Editing an antibody against a YbdD/YjiX family protein

The starting design was an antibody Fv seated against a mostly helical surface of a YbdD/YjiX family protein from Roseobacteraceae. All structures and effects on binding described here were computed, and none was tested by experiment.

Target: MASGPISSACMASDRRARSRALCGCIQAAADQTLSRSEQRRAVAFYKDPHSAQEIRQSDRERDERFWKAYRAYGDRAERLCR

Starting design: VH: QVQLQQSGPGLVKPSGTLSLTCAVSGASITSNSYLSWVRQSPGRGLEWIGGIRHTGRASYSPSLKSRVTMSVDQPKNQFSLHLTSVTAADTAVYYCARYEGWSVYWGQGTLVTVSS VL: DIQLTQSPSSLSVSVGDRVTITCRASQAIINFLAWYQQKPGKAPKLLLYAASNLQSGVPSRFSGSGSGTDFTLTISSLQPEDFATYYCQHFLGGGFFGGGTKVEIK

The two are predicted to dock like this:
């Protein structure tokens, strides 16, 4: 089971066994697409989905780069965790 | 138990201002709270109006942005909606909502009718 | 903005049936999607969050799947209390809702 910030946040929200497998899978997708610091930043989105809109609307170059990487993570997770 | 209690007039004249207040009990409005208004009419379904944080930082639906404002009164544990220049198209049931992460608590709903 | 299209808009079913409702986003929303149940005169009730996570207190016959643009809510064996309207909502543009799916008794 892949472990890291994404899987830990995911496991904290769901206690079912099938959700454990999903949490590990999305962590594996994150390991392929996001740095560890980007993964920790993304944990805030998982816990507060409304904060994702704030980053998406930001004009800062750092936020724009992060959002691009985060979209790549989402595409990878979709392919891996179907 | 967290509860949201709505108040405000249920009848508003055309070109007037729709004003509603949502009082939160059972929990404080915190930096993690996202406070929102949603409306529902027979022809439109559920429609997000906007959301606001405890600081007063707000975002609004593009279709309503020119006519809507929201505010938060953290000491009173309340947040409010104002929609100006109303027409019959603004007749709907209005709900307030408080998100804590993915968890959401809803107000009871207020039917607001725009009529002469 | 990212639009959500729900299908079907309504369906007529019997107790015990398997029900499938779909929600399609006009752009990728990863898993920033929630499912709600609403009964007449009541506020919506959260069923599923982050596409597939079951909210506390919601029966296990409800499940969700999908990521990216195509999402599904499934009721494995419909119960009498499940006749309601169901909505999806995404959170990458404020909180837009799908058009709803009314589940009615046959």
């Amino acid at each position: 089971m892949a472990s890291g910030p994404i899987s830990s946040a995911c496991m904290a929200s769901d206690r079912r066994a099938r959700s454990r497998a999903l949490c590990g899978c999305i962590q594996a997708a994150a390991d392929q697409t996001l740095s560890r610091s980007e993964q920790r930043r993304a944990v805030a989105f998982y816990k507060d989905p409304h904060s994702a809109q704030e980053i998406r609307q930001s004009d800062r170059e750092r936020d724009e780069r992060f959002w691009k990487a985060y979209r790549a993570y989402g595409d990878r997770a979709e392919r891996l965790c179907r | 138990q967290v509860q949201l209690q709505q108040s405000g007039p249920g009848l508003v004249k055309p070109s007037g201002t729709l004003s509603l207040t949502c009082a939160v009990s059972g929990a404080s409005i915190t930096s993690n709270s996202y406070l929102s208004w949603v409306r529902q009419s027979p022809g439109r379904g559920l429609e997000w109006i906007g959301g606001i944080r405890h600081t007063g930082r707000a975002s609004y639906s593009p279709s309503l942005k020119s006519r809507v404002t929201m505010s938060v009164d953290q000491p009173k544990n309340q947040f409010s909606l104002h929609l100006t220049s109303v027409t019959a198209a603004d007749t709907a049931v209005y709900y307030c909502a408080r998100y804590e992460g993915w968890s959401v608590y809803w107000g009871q709903g207020t039917l607001v009718t725009v009529s002469s | 903005d990212i639009q959500l299209t729900q299908s079907p808009s309504s369906l007529s079913v019997s107790v015990g049936d398997r029900v499938t409702i779909t929600c399609r986003a006009s752009q990728a929303i990863i898993n920033f999607l929630a499912w709600y149940q609403q009964k007449p005169g009541k506020a919506p009730k959260l069923l599923l969050y982050a596409a597939s996570n079951l909210q506390s207190g919601v029966p296990s016959r409800f499940s969700g799947s999908g990521s990216g643009t195509d999402f599904t809510l499934t009721i494995s064996s419909l119960q009498p209390e499940d006749f309601a309207t169901y909505y999806c909502q995404h959170f990458l543009g404020g909180g837009f809702f799908g058009g709803g799916t009314k589940v009615e008794i046959k």

With each chain numbered sequentially, heavy-chain Tyr34 and Tyr99 and light-chain Phe91 gathered around target His50. Heavy-chain Arg53 formed salt bridges with target Asp48 and Glu54, while heavy-chain Trp102 lay on target Pro49. Light-chain Ile30 and Phe32 covered target Tyr70. Each mutant was made from, and compared with, the best design so far, called the incumbent.

Heavy-chain Tyr34Arg with light-chain Leu92Ala was predicted to weaken binding. The tyrosine had rested on target His50 and the leucine on target Trp67. The mutant could not be placed reliably, so lost packing against those rings is only an inference.

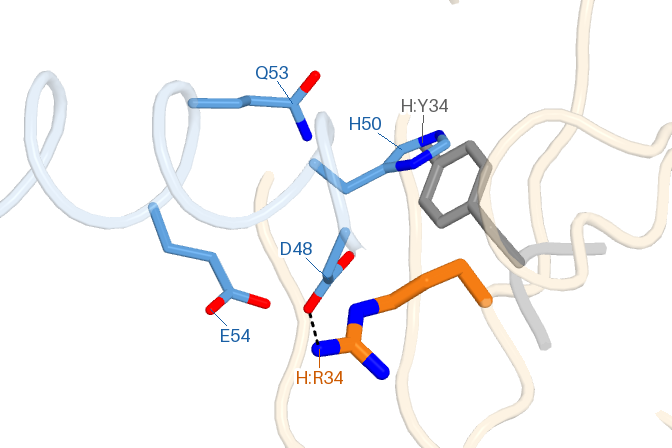
Heavy-chain Tyr34Arg is shown with the old side chain gray, the new one orange, and target Asp48, His50, Gln53 and Glu54 blue. Only one of the repeated predictions is pictured each time, with dashes for its possible hydrogen bonds; a bond that most other predictions lack is treated as absent in the text.

Light-chain Phe91Ala/Leu92Lys, in CDR-L3, was predicted to be deleterious. No dependable pose emerged, but the edits removed a ring from target Pro49 and His50 and put a charge where leucine had met target Trp67. Either could have cost nonpolar contact.

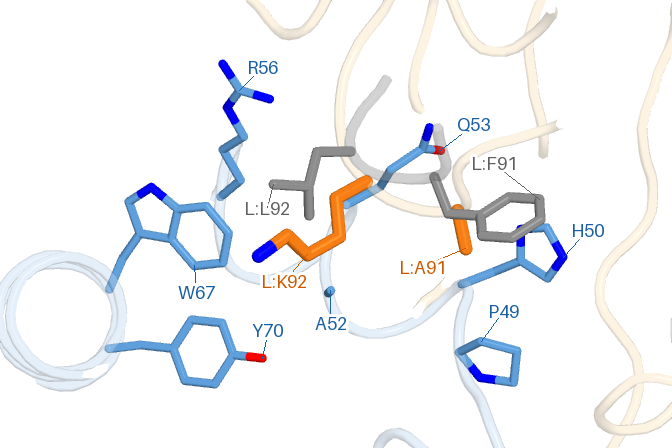
Light-chain Phe91Ala/Leu92Lys is shown with target Pro49, His50 and Trp67.

Heavy-chain Tyr99Lys/Gly101Ala with light-chain Phe91Tyr/Gly93Ser was expected to give a weaker binder. Both original rings had touched target His50, whereas the glycines had only grazed the target. The new binding mode was uncertain, and no single edit could be blamed.

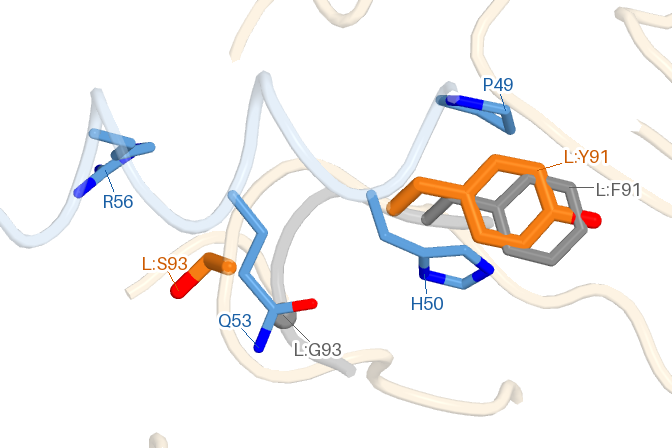
Light-chain Phe91Tyr/Gly93Ser appears beside target Pro49, His50, Gln53 and Arg56.

Heavy-chain Arg53Gly/Tyr99Asn was predicted to destabilize the complex. Glycine cannot replace arginine's salt bridges to target Asp48 and Glu54, and asparagine offers target His50 less surface than tyrosine. Both are plausible causes, though no trustworthy structure supported either.

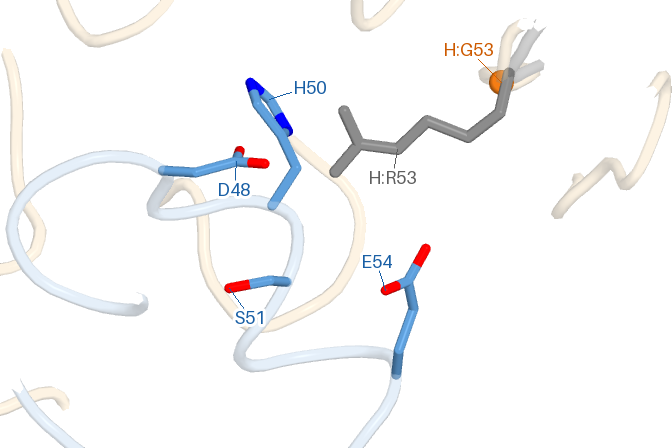
Heavy-chain Arg53Gly is overlaid on the earlier pose, near target Asp48 and Glu54.

For heavy-chain Tyr34Gly with light-chain Phe91Glu, the prediction was weaker binding. The pose was unresolved. Removing two rings from around target His50 may have hurt, as may introducing a carboxylate, which is costly to bury, near target Pro49.

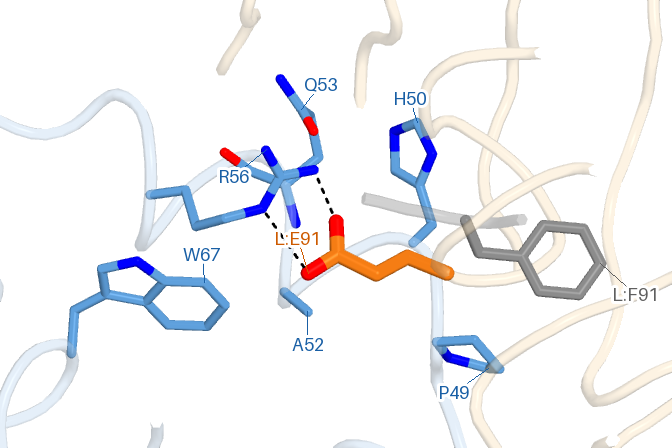
Light-chain Phe91Glu is shown with target Pro49, His50 and Gln53.

Light-chain Ile30His, in CDR-L1, was predicted to be neutral. Histidine still lay against target Tyr70 but traded contact with target Gly74 for Tyr73, apparently an even exchange. The starting design remained the incumbent.

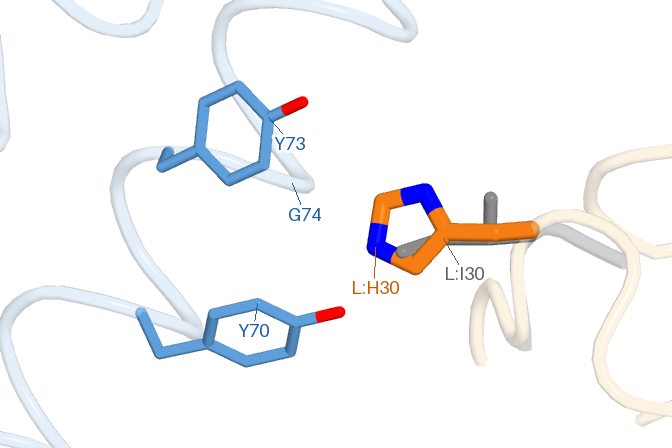
Light-chain Ile30His appears with target Tyr70, Tyr73 and Gly74, the old binder overlaid on the new pose.

Light-chain Ile30Leu/Phe32Met was predicted to strengthen binding. Leucine reached target Tyr73 while keeping Tyr70 and Gly74. Methionine kept target Phe45 and exchanged Ala52 and Tyr70 for Pro49, and heavy-chain Tyr34 picked up target Glu54. Leucine's different branching and methionine's flexibility may have suited this aromatic surface, although their contributions could not be separated. Both edits were carried forward.

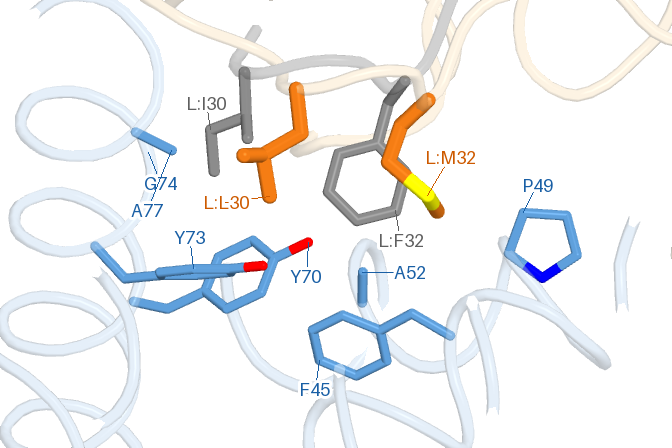
Light-chain Ile30Leu/Phe32Met is shown with target Phe45, Pro49, Tyr70 and Tyr73.

Heavy-chain Arg53Lys/Tyr99Gln with light-chain Asn31Leu/Gly93Tyr was predicted to be deleterious. Lysine kept the salt bridge to target Glu54 but lost Asp48, and heavy-chain Tyr34 left target Glu54. Glutamine still met target His50, leucine made only glancing contacts, and the new tyrosine lay against target Arg56 and Trp67, hydrogen-bonding to the latter. Such gains perhaps failed to repay the loss of arginine, whose broad charged group can span two acids.

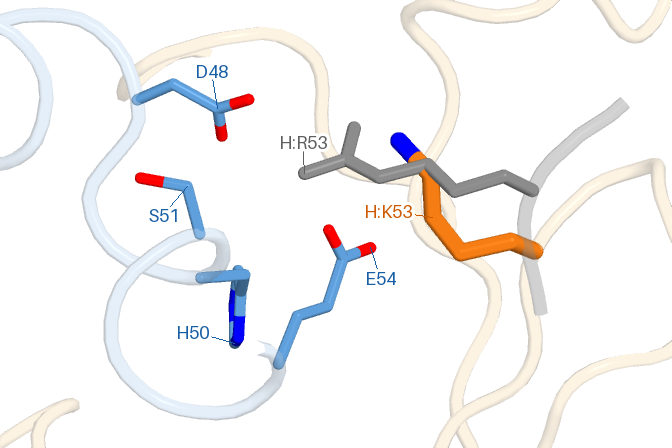
Heavy-chain Arg53Lys appears beside target Asp48 and Glu54.

Heavy-chain Arg53His/Gly101Tyr was expected to be a far weaker binder, and it found no convincing pose. Histidine, shorter and mostly uncharged, probably served target Asp48 and Glu54 poorly. Tyrosine may also have crowded target Lys47 through His50, which the glycine had skimmed.

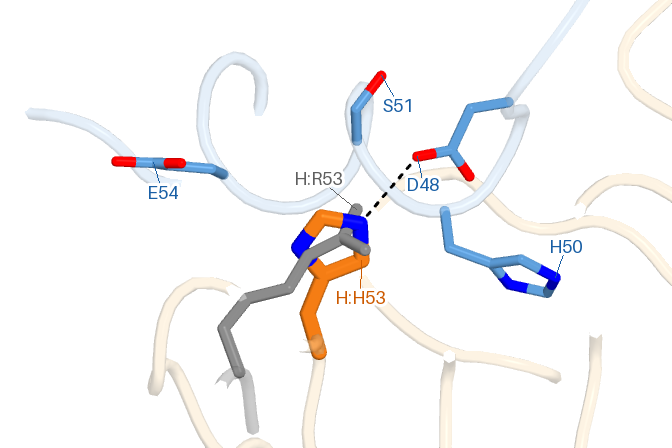
Heavy-chain Arg53His is shown with target Asp48, His50 and Glu54.

Heavy-chain Tyr99Leu alone was predicted to weaken binding. This CDR-H3 position touched target His50 before and after, so the contacts did not explain the difference.

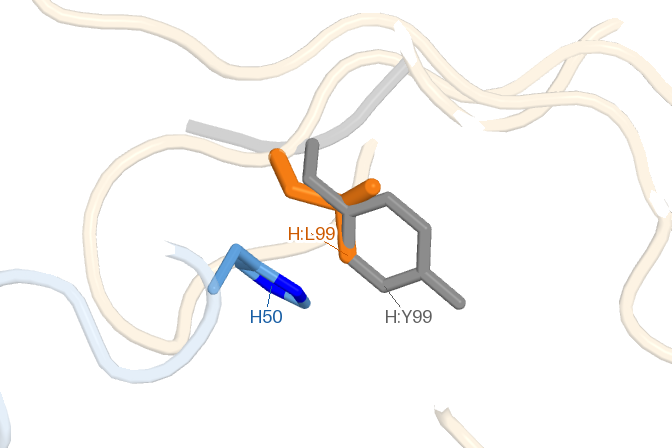
Heavy-chain Tyr99Leu appears beside target His50.

Heavy-chain Ser59Lys with light-chain Phe91Ile was predicted to destabilize the complex greatly. Serine had only brushed target Glu54 and Gln57, while phenylalanine had covered target Pro49 and His50 and shared a backbone hydrogen bond with Gln53. Branched isoleucine may have fitted poorly in place of a flat ring, but the pose was uncertain and the lysine could also have contributed.

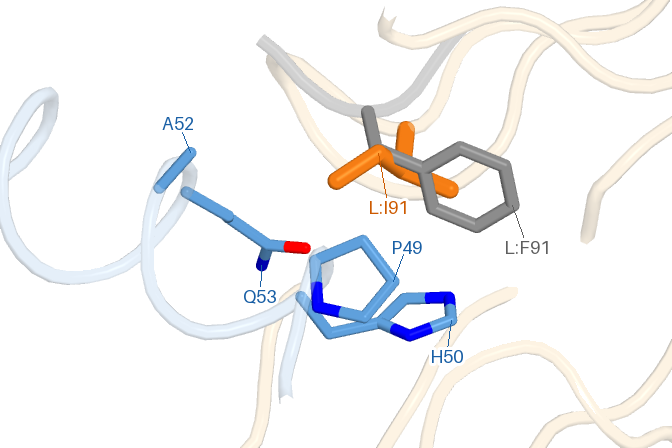
Light-chain Phe91Ile is shown with target Pro49, His50 and Gln53.

Heavy-chain Tyr60Met/Tyr99Asp was predicted to be strongly deleterious. Heavy-chain Tyr60 had bonded to target Gln57 through its backbone, which methionine could also do. Suspicion therefore fell more on the short, charged aspartate replacing a ring at target His50, though no reliable model settled this.

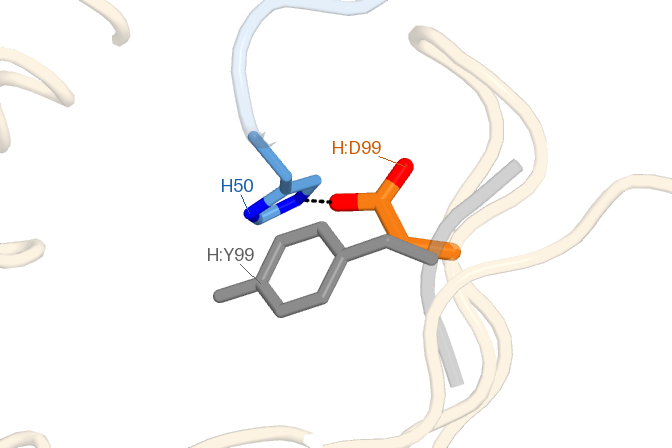
Heavy-chain Tyr99Asp is shown with target His50.

With heavy-chain Arg53Ser, predicted binding was far weaker. The mutant had no well-defined pose, but this lone edit isolated the importance of the CDR-H2 arginine. Small, neutral serine presumably could not make up for the salt bridges to target Asp48 and Glu54.

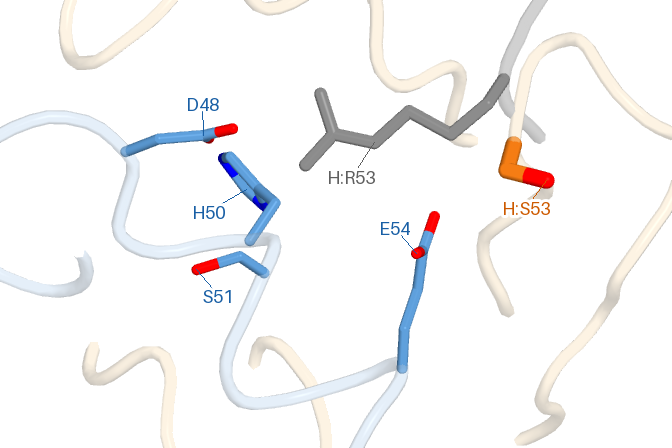
Heavy-chain Arg53Ser appears with target Asp48 and Glu54.

Light-chain Asn31Arg was predicted to strengthen binding greatly. Asparagine had grazed target Tyr46, and arginine made similarly faint contact with target Ser13 and Tyr46. Its neighbors gained more: the backbone of light-chain Leu30 now hydrogen-bonded to target Tyr46, and light-chain Met32 settled against the same residue. The benefit may thus have been indirect, through the seating of CDR-L1. This mutant became the incumbent.

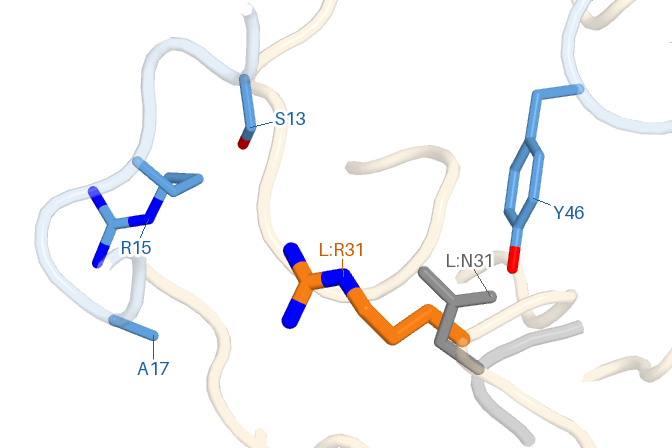
Light-chain Asn31Arg is shown with target Ser13 and Tyr46.

Heavy-chain Tyr60Leu/Tyr99Ile with light-chain Ser52Ile/Gly93Asp was predicted to be beneficial. The heavy-chain positions kept their backbone bond to target Gln57 and contact with target His50. In CDR-L2, where serine had made no lasting contact, isoleucine reached target Ser13 and Ala17, and neighboring light-chain Asn53 bonded to the backbone of target Asp14. The new aspartate took over a salt bridge to target Arg56 from light-chain Asp1, while light-chain Gly94 lost its bond to target Gln53. The added loop contact or the new charge pairing may have helped, but neither was isolated. All four edits were kept.

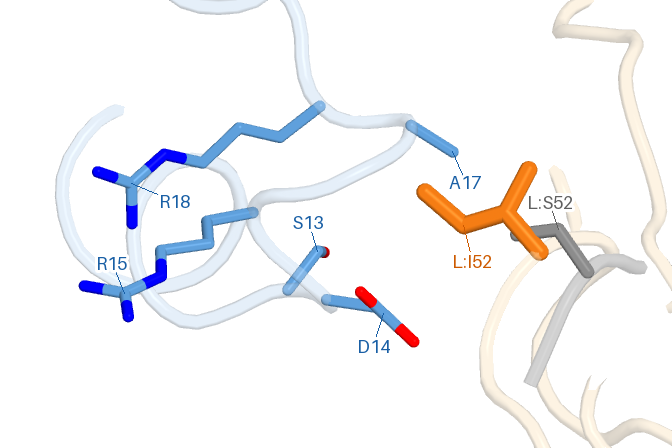
Light-chain Ser52Ile appears beside target Ser13, Asp14 and Ala17.

Heavy-chain Ile99Tyr with light-chain Met32Phe, restoring two starting residues, was expected to give a much weaker binder. Tyrosine still met target His50, and phenylalanine kept target Phe45 and Tyr46 but lost Pro49. Despite new polar contacts elsewhere, target Tyr46 lost its packing with heavy-chain Trp102 and its bond to light-chain Leu30, and light-chain Ile52 left target Ser13. One or both rings may have disturbed the fit.

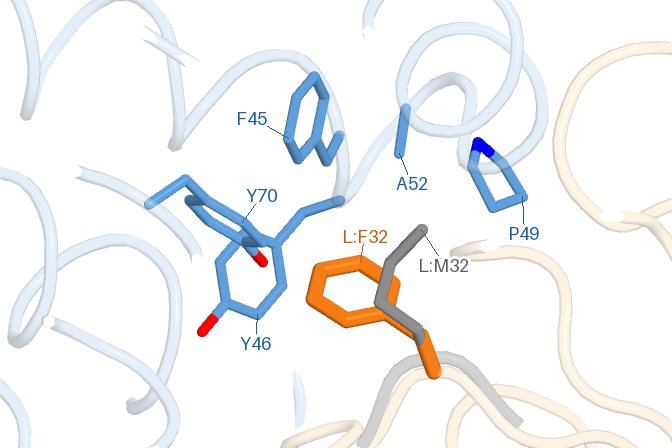
Light-chain Met32Phe is shown with target Phe45, Tyr46 and Pro49.

Heavy-chain Gly101Pro was predicted to destabilize the complex severely. Glycine had lightly touched target Lys47, Asp48 and Pro49. No credible pose was found, but proline may have crowded that stretch or denied CDR-H3 a backbone shape that glycine allows.

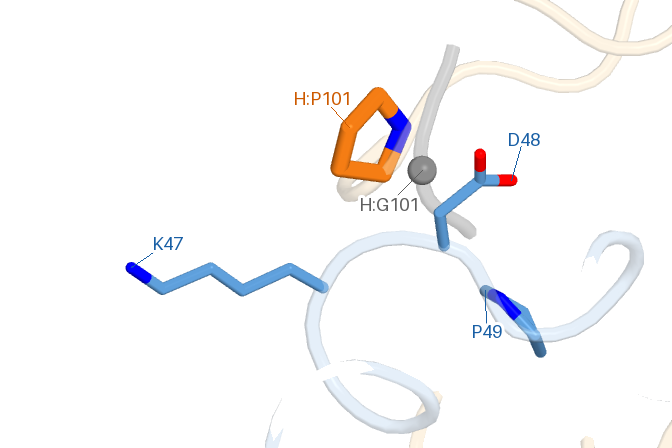
Heavy-chain Gly101Pro is overlaid on the earlier pose, near target Lys47, Asp48 and Pro49.

Light-chain Leu30Pro was predicted to weaken binding sharply. Proline retained the backbone bond to target Tyr46 and the packing against target Tyr70, Tyr73 and Gly74, so local contacts offered no explanation. Farther away, heavy-chain Arg57 lost a bond to the backbone of target Glu54, and light-chain Ile52 lost target Ser13, perhaps because a stiffer loop shifted the antibody.

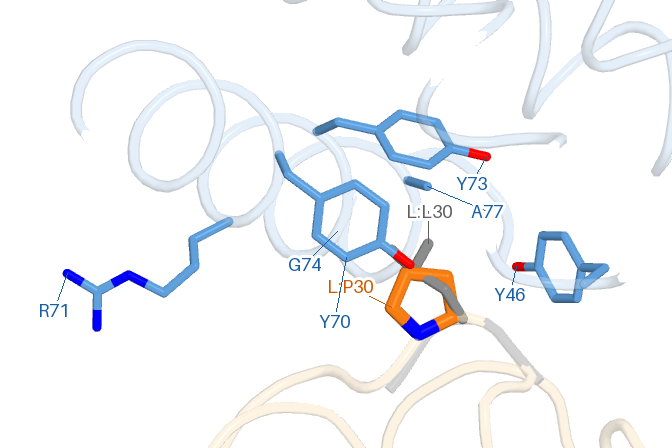
Light-chain Leu30Pro appears with target Tyr46, Tyr70, Tyr73 and Gly74.

The best design overall carried heavy-chain Tyr60Leu/Tyr99Ile and light-chain Ile30Leu/Asn31Arg/Phe32Met/Ser52Ile/Gly93Asp. Its interface was modeled with confidence, and it was expected to be a far stronger binder than the starting design.

Final design: VH: QVQLQQSGPGLVKPSGTLSLTCAVSGASITSNSYLSWVRQSPGRGLEWIGGIRHTGRASLSPSLKSRVTMSVDQPKNQFSLHLTSVTAADTAVYYCARIEGWSVYWGQGTLVTVSS VL: DIQLTQSPSSLSVSVGDRVTITCRASQAILRMLAWYQQKPGKAPKLLLYAAINLQSGVPSRFSGSGSGTDFTLTISSLQPEDFATYYCQHFLDGGFFGGGTKVEIK

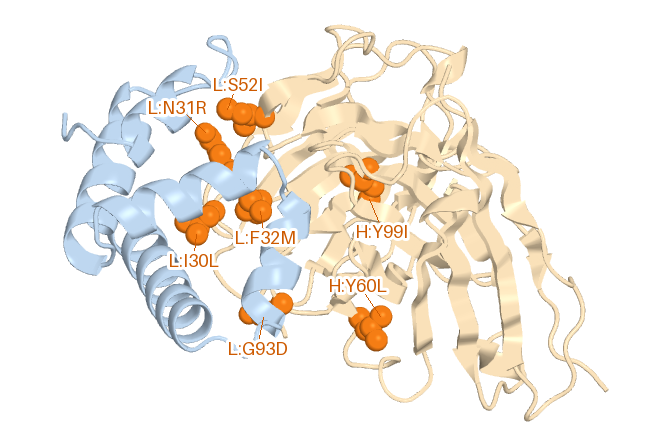
The final complex is shown with the target pale blue, the binder pale orange, and side chains that differ from the start as orange spheres.

Against this target, the predictions favor arginine at heavy-chain 53 to bridge target Asp48 and Glu54, and substantial side chains around target His50: heavy-chain Tyr34, light-chain Phe91 and, in the final context, heavy-chain Ile99. They favor nonpolar light-chain Leu30 and Met32, with heavy-chain Trp102, across target Phe45, Tyr46, Pro49 and Tyr70. Light-chain Arg31 gave the clearest predicted gain from a single edit. Isoleucine at light-chain 52 near target Ala17 and aspartate at light-chain 93 opposite target Arg56 were supported only as part of a group. The predictions argue against replacing heavy-chain Arg53, even with lysine, against small or charged replacements for the residues packed around target His50, against enlarging heavy-chain Gly101, and against proline at light-chain 30.